The target was a cyclophilin TM1367-like domain-containing protein from a Candidatus Bathyarchaeota archaeon.

Target sequence: MIRLASPSRIPIKIFVEDVGESRGELILFLAPKTVNMIVKALPLEGKIVKLEGEIYFLTPIKTGVEKGKDTVEPGTIAYWPQANAICIFYEGMRLYGKVNIIGKILENLEVFREAKNSGIIRVEKG

Starting minibinder: QEEEETLEDYERKEERLFDAISALLKRRKSELRELRRKQRERGGEPTEEDRAEVRRARERFFREQLNAIEALQ

All structures and binding effects here were model predictions, and experiments might show something different.

Step 1, I21L/F62M, was predicted to weaken binding. The binder's I21, in helix 1, had rested against target V49, and its F62, in helix 2, against target W80 and Y96. The variant could not be placed reliably. Methionine may have been a poor replacement for a ring among aromatic neighbors, but the two substitutions were not separated.

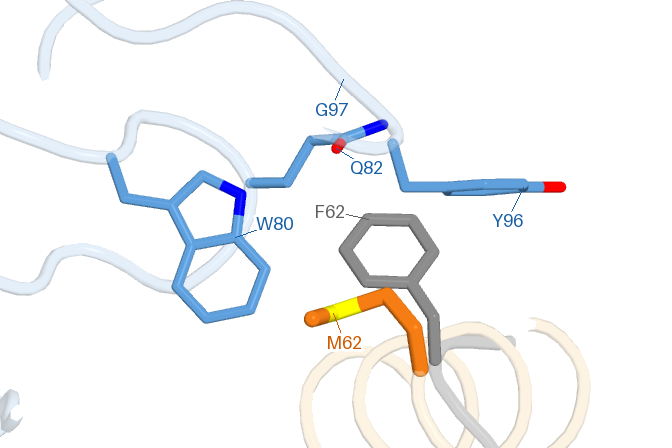
F62M near target W80 and Y96, with the old side chain gray, the new one orange and target residues blue. Throughout, dashed lines are the polar contacts of just the one model drawn; a bond that most other predictions lack is treated as absent in the text.

In step 2, L17A/F61Y was predicted to be tolerated. Alanine in helix 1 only grazed target L58, which leucine had covered, and tyrosine in helix 2 lost phenylalanine's contact with target L51. The salt bridge from binder R58 to target E52 also disappeared. These losses did not explain the unchanged outcome, and the starting design remained the incumbent.

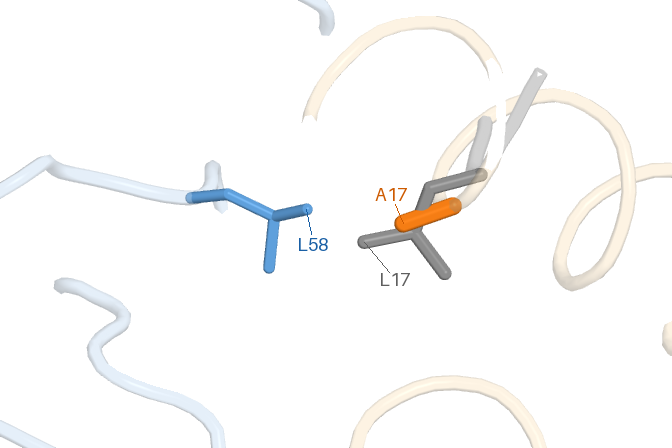
L17A beside target L58.

Step 3 tried L25K/F62I, which was predicted to be severely damaging. It put a charge where helix 1 had met the hydrophobic target L51 and again removed the ring at binder position 62. Either could have accounted for the lack of a dependable binding mode.

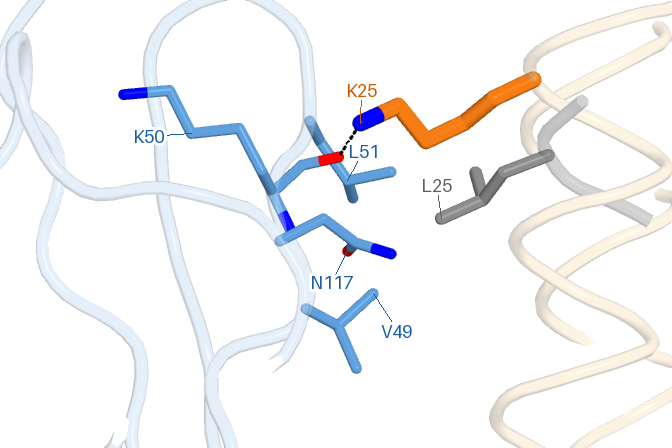
L25K near target V49, K50 and L51.

Q65K/Q73W, in step 4, was predicted to weaken binding greatly, and its placement was uncertain. Binder Q65 in helix 2 had lain against target Y56 and hydrogen-bonded to it, while the terminal Q73 had only brushed target A83 and N84. Lysine may have suited Y56 less well than a neutral amide, though the bulky tryptophan could also have been responsible.

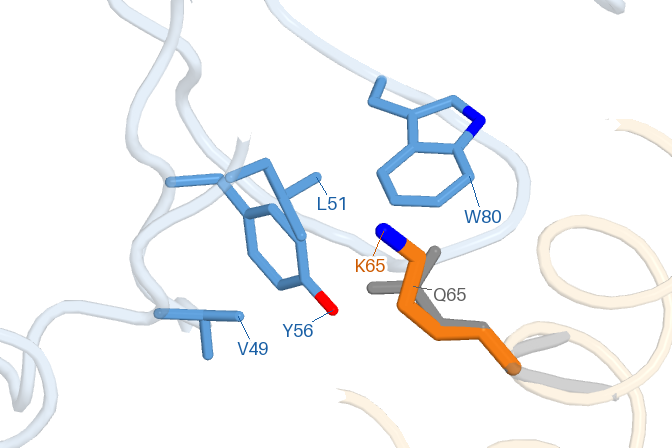
Q65K near target Y56 and W80, with the variant laid onto the earlier design's pose.

Step 5 made Q73P alone and was predicted to be highly damaging. No trustworthy complex emerged. Glutamine's faint contact with target A83 and N84 did not explain so large an effect.

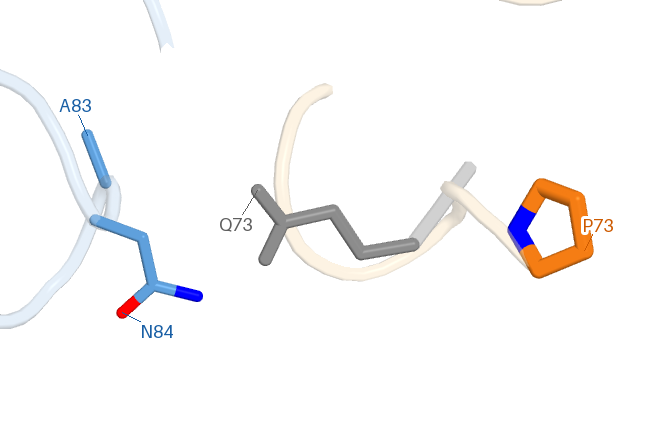
Q73P beside target A83 and N84.

For step 6, L25A/F62V, the prediction was weaker binding. Both substitutions shrank hydrophobic side chains, one facing target L51 and the other target W80 and Y96. Lost packing was a plausible cause, but the variant's position was too uncertain to tell.

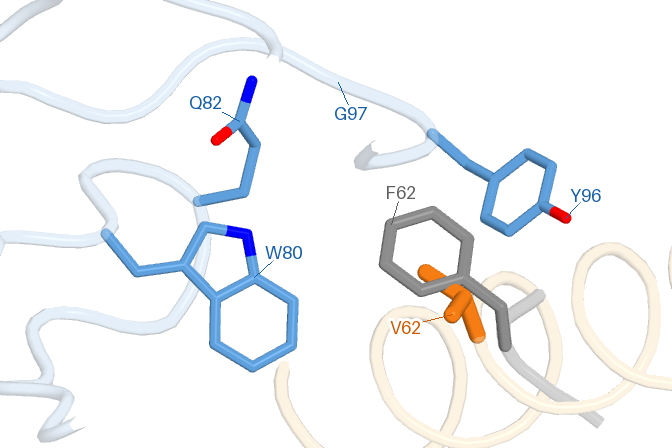
F62V near target W80 and Y96.

Step 7, D19N/F62A, was predicted to weaken binding sharply and left the docking unresolved. Binder D19 in helix 1 had made no lasting contact with the target, so suspicion fell mainly on cutting F62 back to a methyl group.

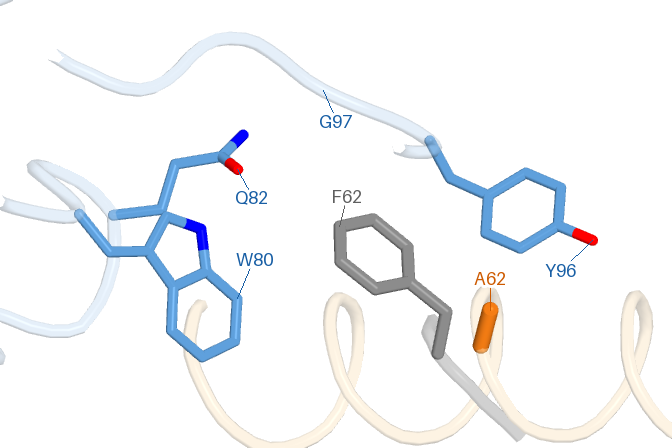
F62A near target W80 and Y96.

In step 8, F62I by itself was predicted to be severely damaging, again without a reliable fit. This substitution alone was therefore enough to produce a loss like that of step 3. Isoleucine kept the hydrophobic character, which suggested that target W80 and Y96 needed the size or flat face of the ring.

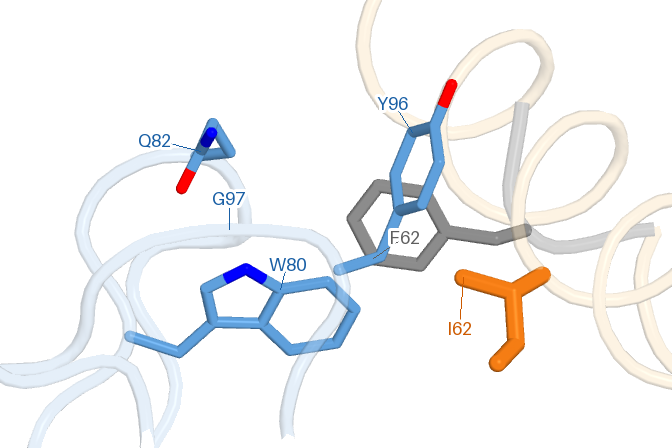
F62I near target W80 and Y96.

Step 9 introduced F18H, which was predicted to be advantageous. In helix 1, phenylalanine had lain against target K47, V49 and S118. Histidine gave up V49, kept K47 and S118, and added a hydrogen bond to the backbone of target I48. A ring with polar nitrogens seemed better suited to these partly polar strands. The variant became the incumbent.

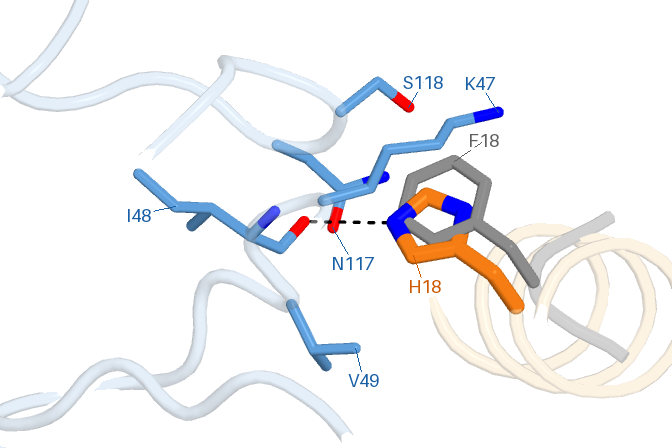
F18H among target K47, I48, V49 and S118.

S22A, in step 10, was predicted to weaken binding substantially. The binder's serine in helix 1 had hydrogen-bonded to target N117, and the alanine variant had no well-defined placement. The hydroxyl may have helped anchor the helix in this particular design.

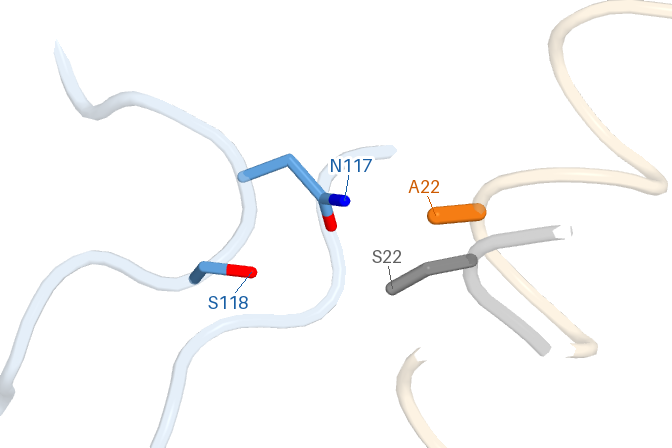
S22A beside target N117 and S118.

Step 11 combined Y10F/F62L and was predicted to be very damaging. Binder Y10 in helix 1 had rested on target T59 and P60 and hydrogen-bonded to the backbone of L58 and T59. With its hydroxyl and the F62 ring both gone, the model found no convincing complex, and the cost could not be divided between them.

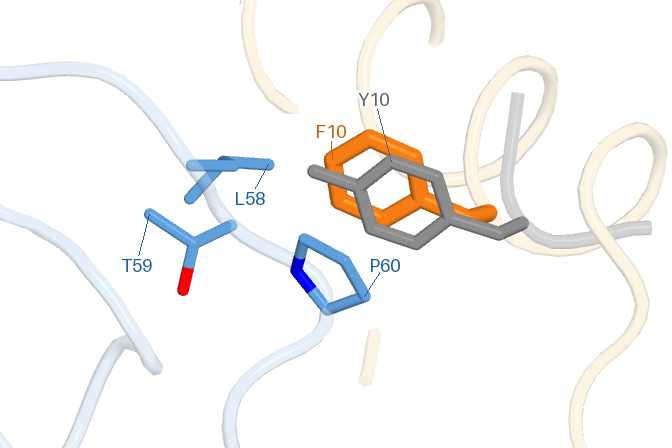
Y10F near target L58, T59 and P60.

In step 12, I21L/L25A was predicted to strengthen binding. Leucine kept isoleucine's contacts with target V49 and Y56, while alanine left only a light touch on target V49, K50 and L51. Elsewhere, binder H18 switched its hydrogen bond from target I48 to S118, binder R36 gained a salt bridge to target E52, and binder I69 reached target Q82. The binder's F62 lost its packing with target W80, and its Q65 with target Y56.

The smaller residue may have let the helices resettle, although neither substitution was tested alone. Each had earlier been paired with a change at F62, which may explain the setbacks in steps 1 and 6. This variant became the incumbent.

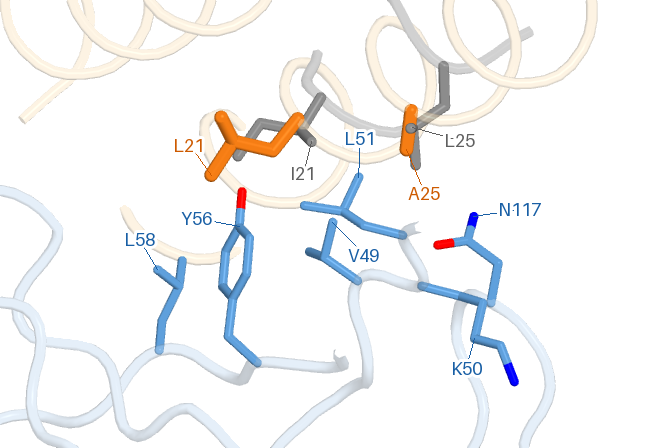
I21L/L25A near target V49, L51 and Y56.

Step 13, I69E, was predicted to be tolerated. Isoleucine, late in helix 2, had nestled against target W80, Q82 and A83. Glutamate made no persistent contact, and the binder adopted a different pose, so the result did not show that this patch accepted a charge. The incumbent was kept.

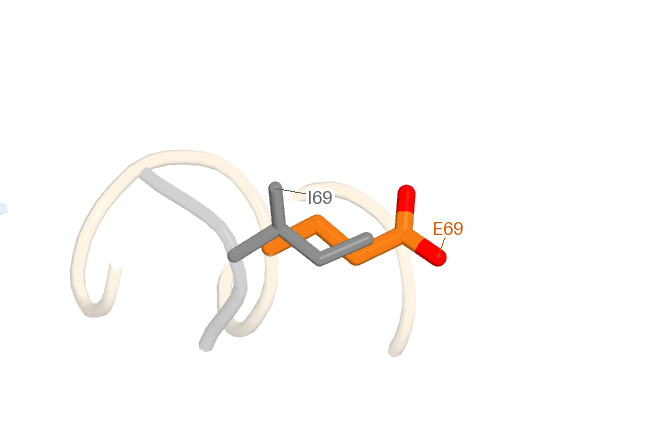
I69E, with the old binder laid onto the new pose and no target residue close enough to draw.

At the same position, step 14 tried I69H, which was predicted to weaken binding greatly. Of isoleucine's target partners, histidine retained only A83. Binder H18 returned from target S118 to the I48 backbone, and binder R36 lost its salt bridge to target E52. A polar ring apparently fitted this patch poorly in the existing pose and disturbed distant contacts.

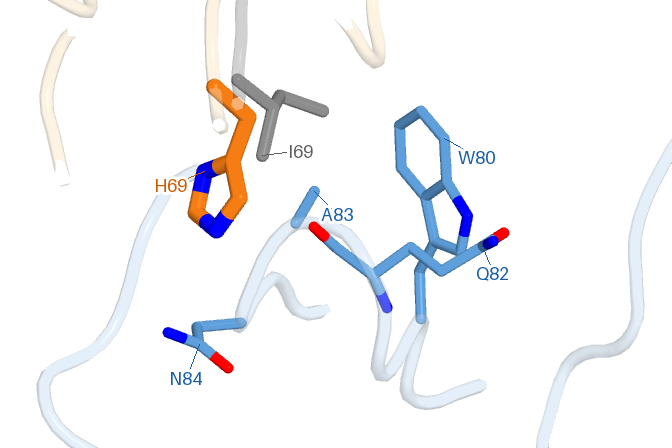
I69H near target W80, Q82 and A83.

Y10F/L17Y, in step 15, was predicted to be strongly damaging and could not be positioned with confidence. In the incumbent, Y10 had leaned on target P60 without its earlier hydrogen bonds, and L17 on target L58. Tyrosine may have crowded L58, but the missing hydroxyl at binder position 10 could not be ruled out.

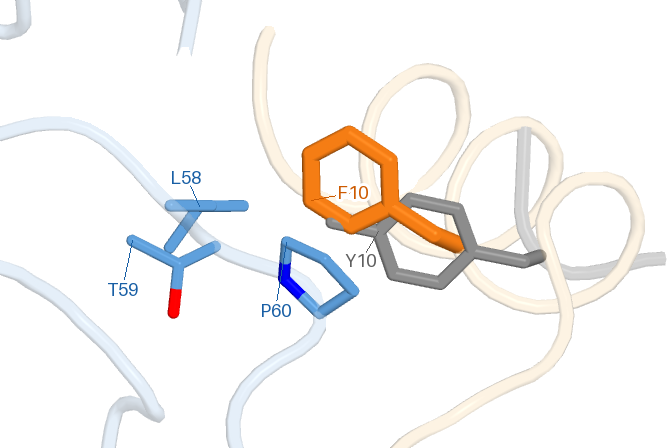
Y10F near target L58, T59 and P60.

Step 16, R28E/R58K, was predicted to be advantageous and gave a new incumbent. In helix 2, lysine preserved arginine's salt bridge to target E52 and its packing against target Y96. In helix 1, glutamate skimmed target L51 just as arginine had. The unchanged contacts offered no explanation for the gain.

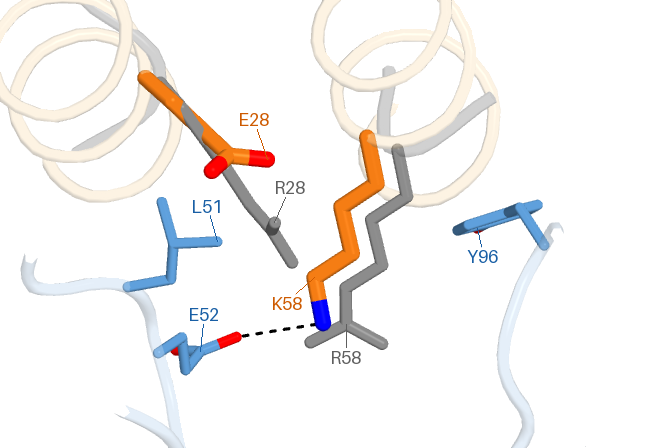
R28E/R58K near target L51, E52 and Y96.

In step 17, E14Q/S22A was predicted to strengthen binding, and both substitutions were carried forward. Glutamine removed a charge from helix 1 and lightly touched target T59 as well as L58. Alanine lost serine's side-chain hydrogen bonds to target N117 and S118 but kept a backbone hydrogen bond to N117. The contrast with step 10 suggested that E14Q or the intervening substitutions had made the hydroxyl dispensable.

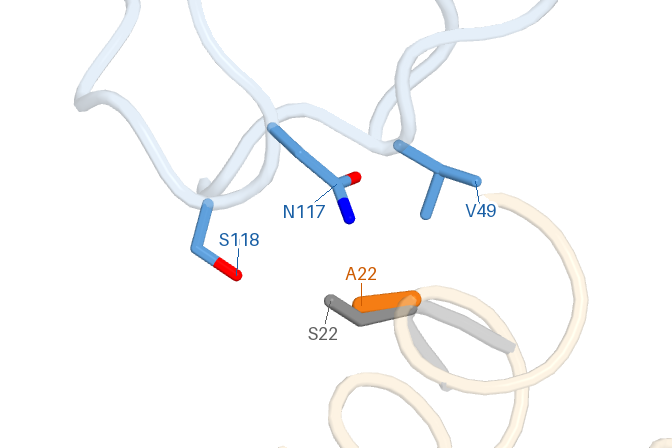
S22A near target V49, N117 and S118.

Step 18, L21M/E59I, was predicted to leave binding about the same. Methionine kept target V49 and Y56 and extended to W80, while isoleucine in helix 2 lay against target Y96 as glutamate had. A backbone hydrogen bond between binder R55 and target Y96 was lost, perhaps offsetting the added packing. The incumbent stayed.

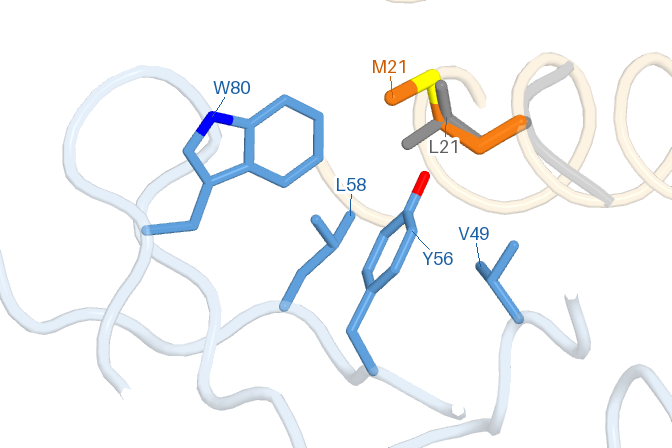
L21M among target V49, Y56, L58 and W80.

The best design was the one from step 17, carrying E14Q/F18H/I21L/S22A/L25A/R28E/R58K. It was predicted to bind far more strongly than the starting design, with a confidently modelled interface.

Final sequence: QEEEETLEDYERKQERLHDALAALAKREKSELRELRRKQRERGGEPTEEDRAEVRRAKERFFREQLNAIEALQ

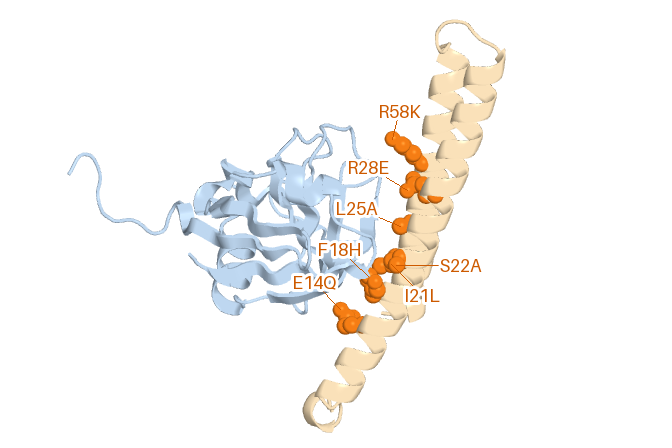
The final complex, with the target pale blue, the binder pale orange and side chains that differ from the start shown as orange spheres.

Overall, the predictions favored phenylalanine at binder position 62 against target W80 and Y96, since every variant that replaced it fared worse. Along the same helix, the best design placed Q65 in a hydrogen bond with target Y56, and the hydrophobic L66 and I69 on the patch formed by target W80, Q82 and A83. Positive side chains at binder positions 36 and 58 paired with target E52.

On helix 1, the predictions favored histidine at position 18, able to both pack and hydrogen-bond near target K47 and S118, and an aliphatic residue at 21 against target V49 and Y56. Binder Y10 and L17 covered target P60 and L58. Alanine at 22 and 25 was favored only in combination with other substitutions.

The substitutions to avoid were non-aromatic residues at binder position 62, histidine at 69, proline at 73, and S22A without supporting changes. Y10F, L17Y, L25K, Q65K and Q73W appeared only in pairs predicted to be damaging, so the evidence against each was less direct.